# A helical minibinder for a Planococcus DUF4375 protein

A tryptophan on the target's first helix marks one end of this binding site, which runs past a pair of glycines to a cluster of glutamates. The target is a DUF4375 domain-containing protein from Planococcus, and the binder has 63 residues in two helices. Every structure and outcome here is a prediction, with no measured affinity behind it.

Target sequence: MTADDIWNAMVDLISGMDYPTGDAVKDEAFLLFQFHSAMEGGGHESFLNLFEEDIEKVGPSTFFHGLIQSLIRIGGAAYAEIEKKYGLPLWQGYKALEEGGLEEEAFYVLIEKADKKYTALDPQMDRLLKTYFEELYGKRGSS

Starting binder: SLLKRFIRKIILLLQHYIAVIRFFYKFGNPEKIKEVIEIAIENFKKESEKFKKKYEEKKKKAQ

Computed backbone of the complex, before any changes:
């Protein structure tokens, strides 16, 4: 259970792409890792794009509730408030854009607003996730 | 349009995997980056196949 164990677990998670797996621990780790990476990349649109099929499968309300609870569990209440306010409206705008291309300007205004609130909390997510993965995969029988 | 959305989705996937690679590099495990790149390539191919199917379906309906 070394730093390499963390990285091996993370590679295994992203290579699997079988989300949700039904294992609550694996599903939370996968979701949080991919959420953070997507937000660091293309922001909320990147996250919606990455999880589009999963959101459709489980339902948007159920999906965002799960994300919000996971963020709260790792100490990210401020991030959870962003997703509580913006998650479903952003999903609705994303799907409307995909289906007809209408409201593109309004969608990107909302995306930019949500992304700005997220980045204003930097670098808290980096610290939260580092701690989370160290606790989950890097912890040894010490302490 | 269908093509415009496809290009956007590819750009978003690229941004995502660049962030994943940066994360692996930042935390000191650069040897795993090759595996991340291989996974990214698979996901780009998967997205391209979805686009090809949608494009062919739209083309057939227009004929």
């Amino acid at each position: 259970m070394t730093a390499d164990d963390i990285w091996n677990a993370m590679v295994d998670l992203i290579s699997g792409m079988d989300y949700p797996t039904g294992d609550a621990v694996k599903d939370e780790a996968f979701l949080l890792f991919q959420f953070h990476s997507a937000m660091e990349g293309g922001g909320h649109e990147s996250f919606l794009n990455l999880f589009e099929e999963d959101i459709e499968k489980v339902g948007p309300s159920t999906f965002f509730h799960g994300l919000i609870q996971s963020l709260i569990r790792i100490g990210g209440a401020a991030y959870a408030e962003i997703e509580k306010k913006y998650g479903l409206p952003l999903w609705q705008g994303y799907k409307a854009l995909e289906e007809g291309g209408l409201e593109e300007e309004a969608f990107y205004v909302l995306i930019e607003k949500a992304d700005k609130k997220y980045t204003a909390l930097d670098p808290q997510m980096d610290r939260l996730l580092k701690t989370y993965f160290e606790e989950l995969y890097g912890k040894r029988g010490s302490s | 349009s269908l093509l415009k959305r496809f290009i956007r989705k590819i750009i978003l996937l690229l941004q995502h995997y660049i962030a994943v690679i940066r994360f692996f590099y930042k935390f000191g495990n650069p040897e795993k980056i090759k595996e991340v790149i291989e996974i990214a390539i698979e996901n780009f191919k998967k997205e391209s196949e979805k686009f090809k199917k949608k494009y062919e379906e739209k083309k057939k309906k227009a004929q």

Each candidate adds mutations to the running best and is compared with it.

## The binder's first helix

What does F23Y do near the end of the first helix? Predicted binding is stronger, and this becomes the running best. The phenylalanine rests against target W7, F33 and H36. Tyrosine gives up F33 but keeps the other contacts and hydrogen-bonds to H36, so its hydroxyl may suit this partly polar spot.

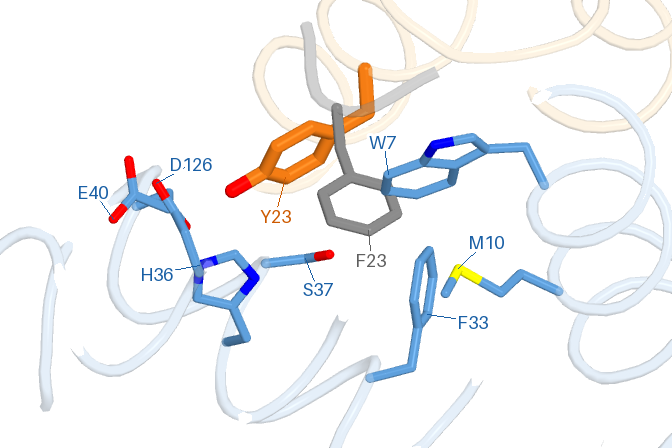
F23Y near target W7, F33 and H36, with the old side chain gray, the new one orange and target residues blue. Dashes in these pictures mark polar contacts in a single prediction; the text follows the consensus of the predictions, so the two can differ.

How does L12V/K32R compare? The pair is expected to hurt and is dropped. Valine retains leucine's contacts with target E45, S46 and N49, while arginine adds bonds to target N8 and D12. The contacts do not explain the loss, though β-branched valine is generally less comfortable in a helix.

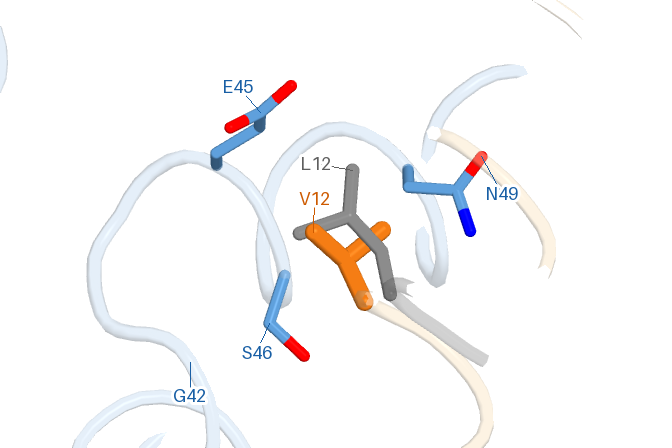
L12V beside target G42, E45, S46 and N49.

What about Q15M/F24Y? Predicted binding weakens, so neither is kept. Methionine touches target G41 as glutamine does, and tyrosine stays against target W7 and V11. Elsewhere, binder R5 loses its salt bridge to target E45, and binder L12 its packing on target S46. A hydroxyl may be unwelcome on the nonpolar patch under position 24.

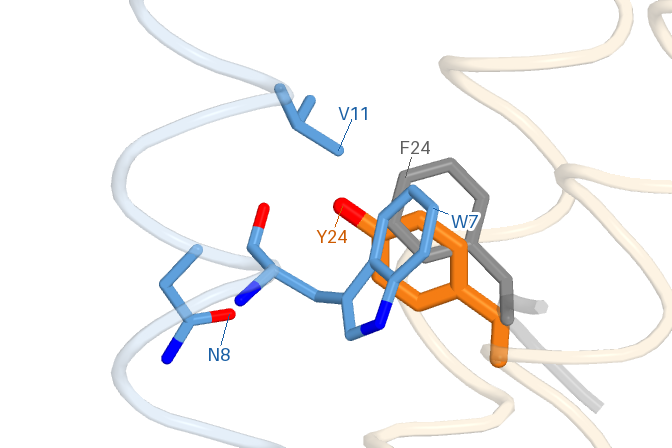
F24Y beside target W7, N8 and V11.

What comes of F27N/N43D? The combination is computed to be favorable, and both mutations carry forward. Asparagine still lies against target W7, without the backbone hydrogen bond seen with phenylalanine, and position 43 has no steady contact either way. Binder K9 gains a hydrogen bond to target N49, but the source of the benefit is unclear.

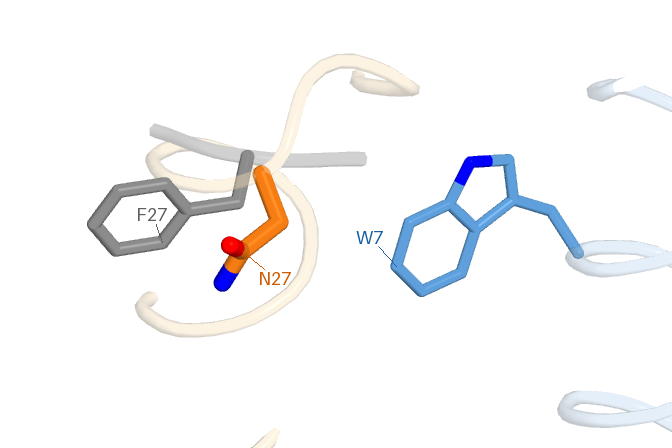
F27N next to target W7.

Where does L12M/N27I lead? Predicted binding is much weaker, and the running best stands. Methionine loses leucine's contact with target N49 and its backbone bond to S46, while isoleucine leaves target W7 for D4. Binder K9 also loses its hydrogen bonds to target N49, suggesting a shift along the helix.

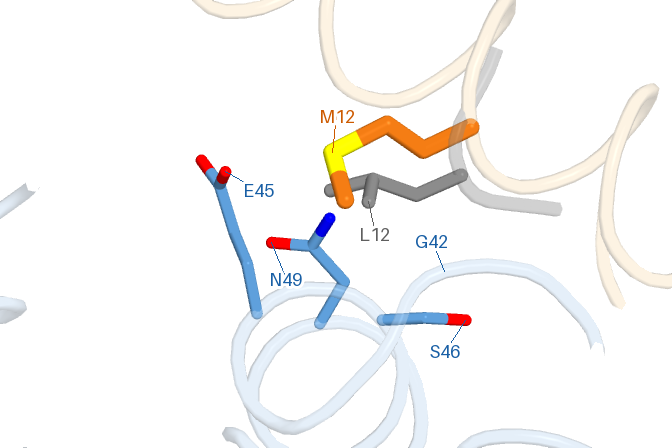
L12M among target G42, E45, S46 and N49.

## The turn and the acidic patches

What follows from Q15L/N29G/E31K? The trio is expected to help and becomes the running best. Leucine sits on target G41, where glutamine spans G41 and G42. Glycine at 29 nearly lets go of target W7, while binder G28 gains a backbone hydrogen bond to it. At 31, a glutamate close to the equally negative target D4 becomes a lysine that pairs with it. That is an appealing explanation, though no mutation is tested alone.

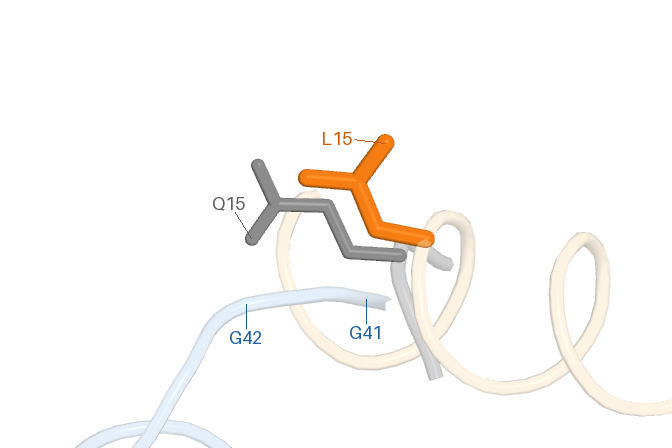
Q15L over target G41 and G42.

How does R5L/I39M fare? It is computed to be strongly unfavorable and is discarded. Binder R5 forms salt bridges with target E45 and E98, hydrogen-bonds to Y108 and leans on L97, whereas leucine merely touches E98. On the second helix, methionine keeps isoleucine's contact with target S15 but loses I14.

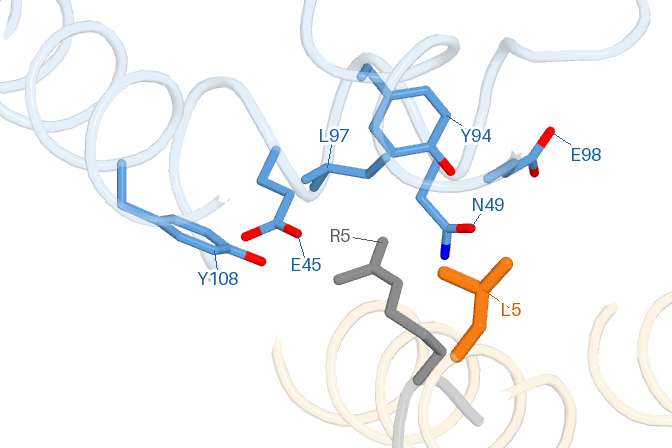
R5L near target E45, L97, E98 and Y108.

And R5K by itself? Predicted binding is again much weaker, so arginine stays. Lysine hydrogen-bonds to the backbone of target L97 and E98, but the salt bridges and the bond to Y108 disappear. Positive charge alone seems insufficient: arginine's longer reach and broad guanidinium group probably let it engage several partners at once.

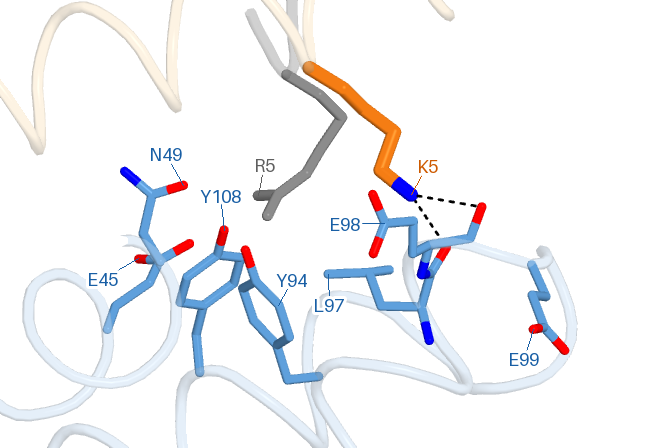
R5K near target E45, L97, E98 and Y108.

## The second helix and the nonpolar patch

What is the effect of P30K/E47N, both on the second helix? Predicted binding is stronger, and both are adopted. Neither original residue has a steady target contact, and of the replacements only asparagine grazes target L50. Binder F51 now meets target N49, and binder K54 meets target E53, so the benefit may come indirectly from how this helix settles.

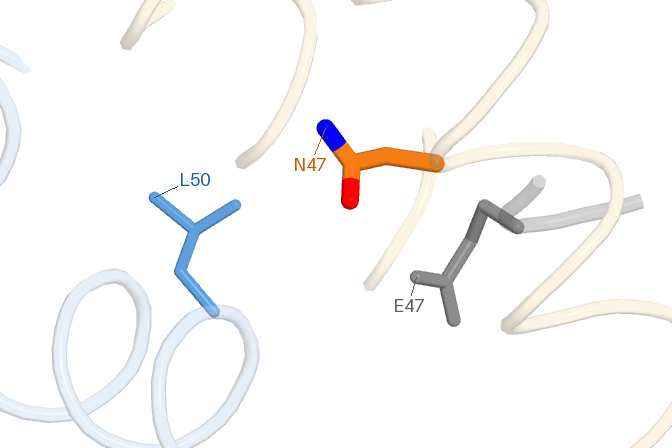
E47N near target L50.

What happens with F24Y/K54V/K58P? This set is expected to hurt badly and is rejected. Binder F24 nestles among target W7, M10, V11, I14 and F33; tyrosine keeps only W7 and V11 of these and hydrogen-bonds to N8. Replacing the lysines removes packing on target E53 and a salt bridge to E98, and proline may disrupt the helix. Any of these could contribute.

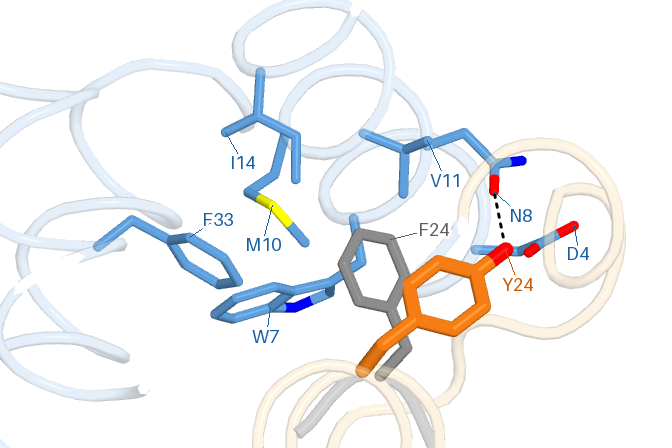
F24Y amid target W7, N8, M10, V11, I14 and F33.

How does L13G/K32R/E35A turn out? It is computed to be unfavorable, leaving the running best in place. Arginine repeats lysine's contacts with target W7, N8 and V11, and alanine sits against V11, which glutamate only brushes. Glycine removes binder L13's packing on target L50 and may loosen the helix, while binder R8 loses its contacts with target Y108.

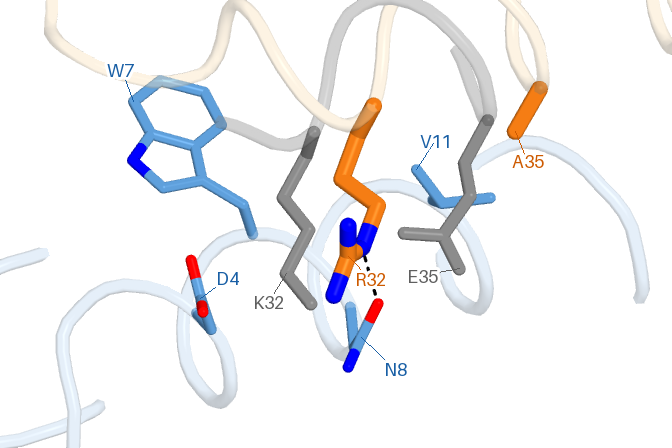
K32R and E35A near target W7, N8 and V11.

## The middle of the site and its flanks

What does H16F/Y23F change? Predicted binding is about the same, and the pair is not kept. Phenylalanine at 16 covers target Q34, S37, A38 and L50 as histidine does, without the hydrogen bonds to Q34 and the A38 backbone. At 23, the ring additionally reaches target L129 and F133. Nonpolar packing may offset the lost polar bonds.

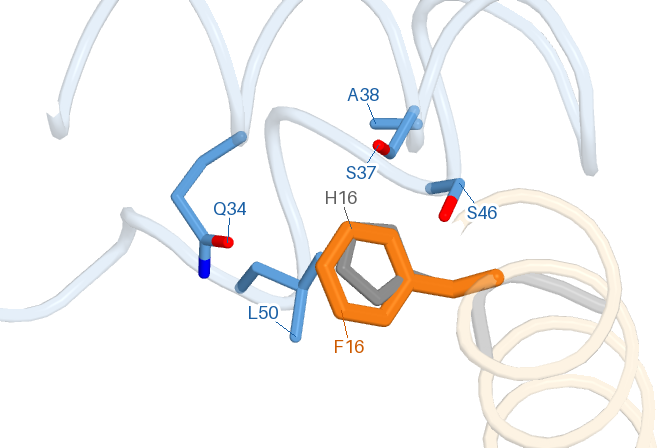
H16F against target Q34, S37, A38 and L50.

What if the pair is Y23F/K31E? Restoring these starting residues is expected to hurt, so the running best holds. The ring at 23 keeps target W7 and F33 but loses H36, and position 31 loses its salt bridge to target D4. This fits the earlier gains without separating the two effects.

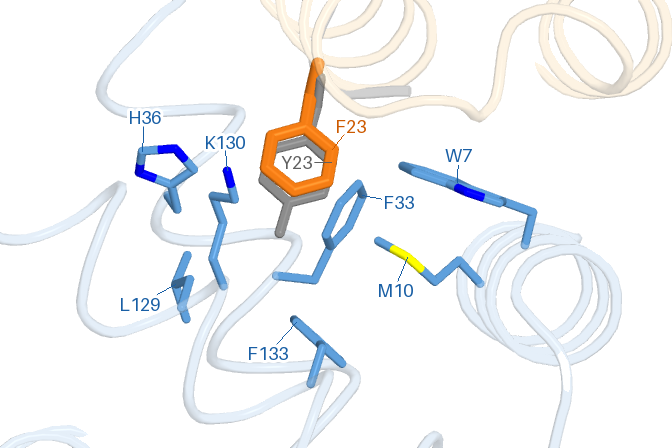
Y23F near target W7, F33 and H36.

How does L12R/I39V perform? Predicted binding is weaker, and both are set aside. Arginine keeps leucine's packing on target E45 and S46 and adds a salt bridge to E45, while valine preserves isoleucine's contacts with target I14 and S15. However, binder K9 loses its bridge to target E98, and binder R8 its packing on E45. Another positive side chain may crowd those already there.

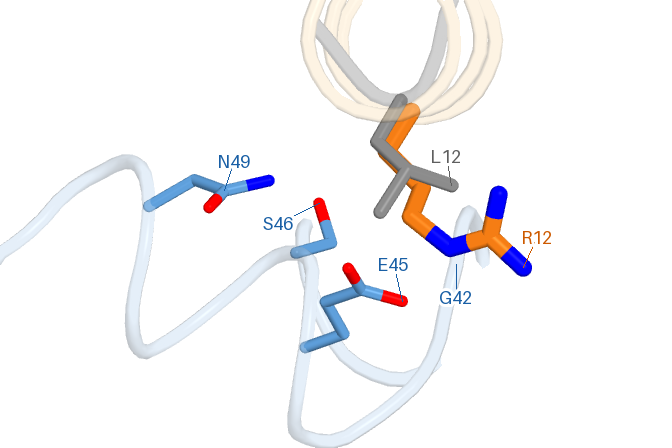
L12R beside target G42, E45, S46 and N49.

What does D43M do alone? It makes no clear difference to predicted binding and is not carried forward. Aspartate skims target I14, whereas methionine rests on the loop residue S15. Binder V20 gains contact with target I14, but binder G28 loses its bond to target W7, so these changes may cancel.

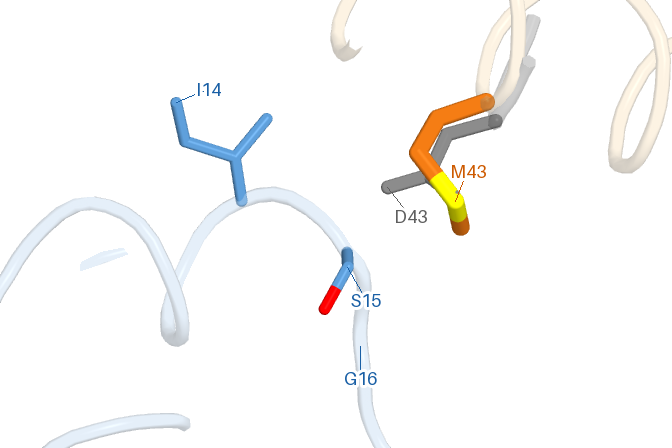
D43M near target I14, S15 and G16.

What results from L15P/K58E? The pair is computed to be very unfavorable and is dropped. Proline still touches target G41, but it lacks the backbone NH that a mid-helix position needs and probably distorts the first helix. Glutamate at 58 also forfeits lysine's salt bridge with target E98.

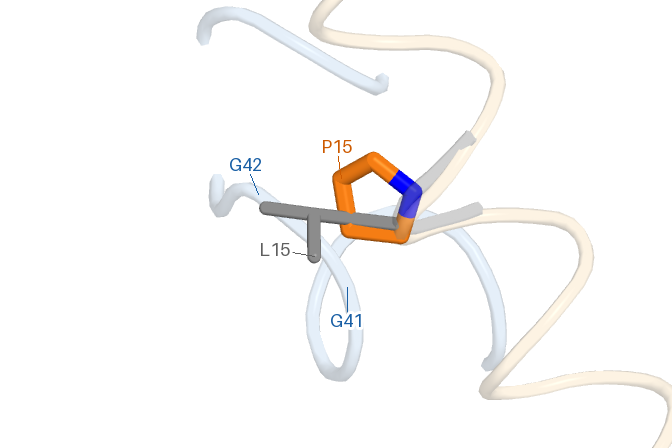
L15P over target G41 and G42.

## Around target E45 and Y108

Where does R8K/G28E leave the design? Predicted binding is essentially unchanged, and the running best remains. Lysine keeps arginine's salt bridge to target E45 and hydrogen bond to Y108, with less packing. In the turn, glutamate trades glycine's backbone bond to target W7 for packing on W7 and M10 and a salt bridge to K139.

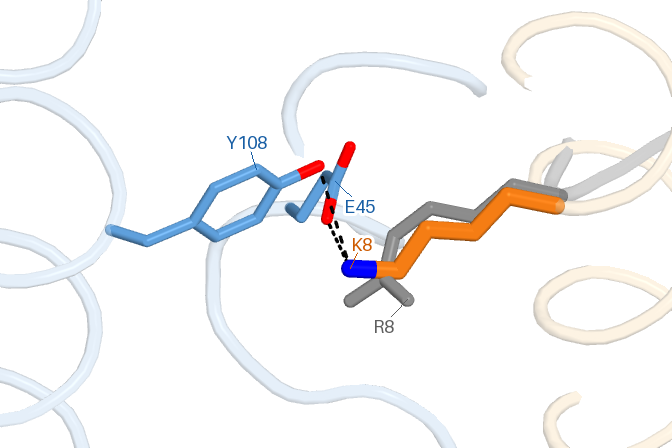
R8K beside target E45 and Y108.

And R8M/F51I? Predicted binding again holds level, and the mutations are not kept. Methionine has only glancing contact with target E45 and Y108, losing arginine's polar bonds, and isoleucine largely withdraws from target N49. Binder K9 gains bonds to target N49 and E52, which may compensate.

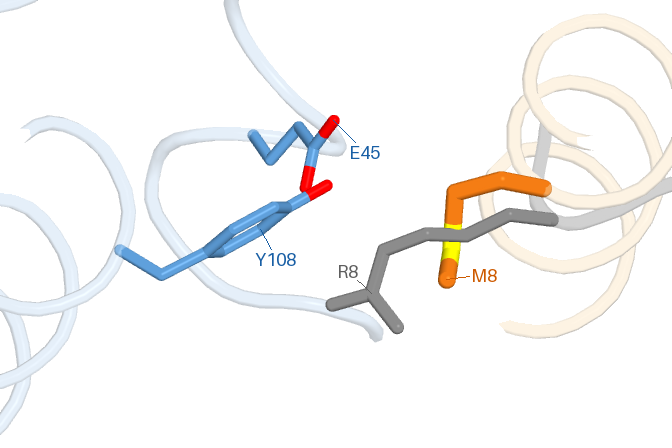
R8M beside target E45 and Y108.

## The whole interface

The best design overall carries Q15L/F23Y/F27N/N29G/P30K/E31K/N43D/E47N. Its predicted binding is much stronger than the starting binder's, and its modelled interface is confident.

Final binder: SLLKRFIRKIILLLLHYIAVIRYFYKNGGKKKIKEVIEIAIEDFKKNSEKFKKKYEEKKKKAQ

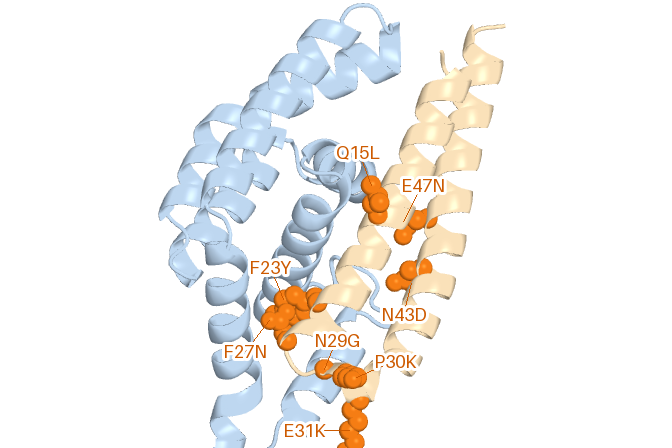
The final complex, with the target pale blue, the binder pale orange and side chains that differ from the start as orange spheres.

What does this target want from a binder? Around target W7, the predictions favor aromatic rings: phenylalanine at binder position 24, reaching M10, V11, I14 and F33, and tyrosine at 23 beside H36. In the middle, a ring at binder 16 covers target Q34, S37, A38 and L50, with histidine kept and phenylalanine tolerated alongside Y23F. Leucines at binder 12, 13 and 15 and isoleucine at 39 supply further packing, though that evidence comes from combined mutations.

The acidic flanks favor positive partners, including binder K31 for target D4 and binder K9 and K58 for target E98. Arginine at binder 5 is the clearest preference, since even lysine is computed to be far less favorable, although in the final model its only steady contact is with target L97. Binder position 8 appears more forgiving.

The predictions argue against glutamate facing target D4, tyrosine at binder 24, and proline or glycine in the middle of a binding helix, each judged in combination with other mutations. They also caution against trusting an added salt bridge, since candidates that gain one can still have weaker predicted binding.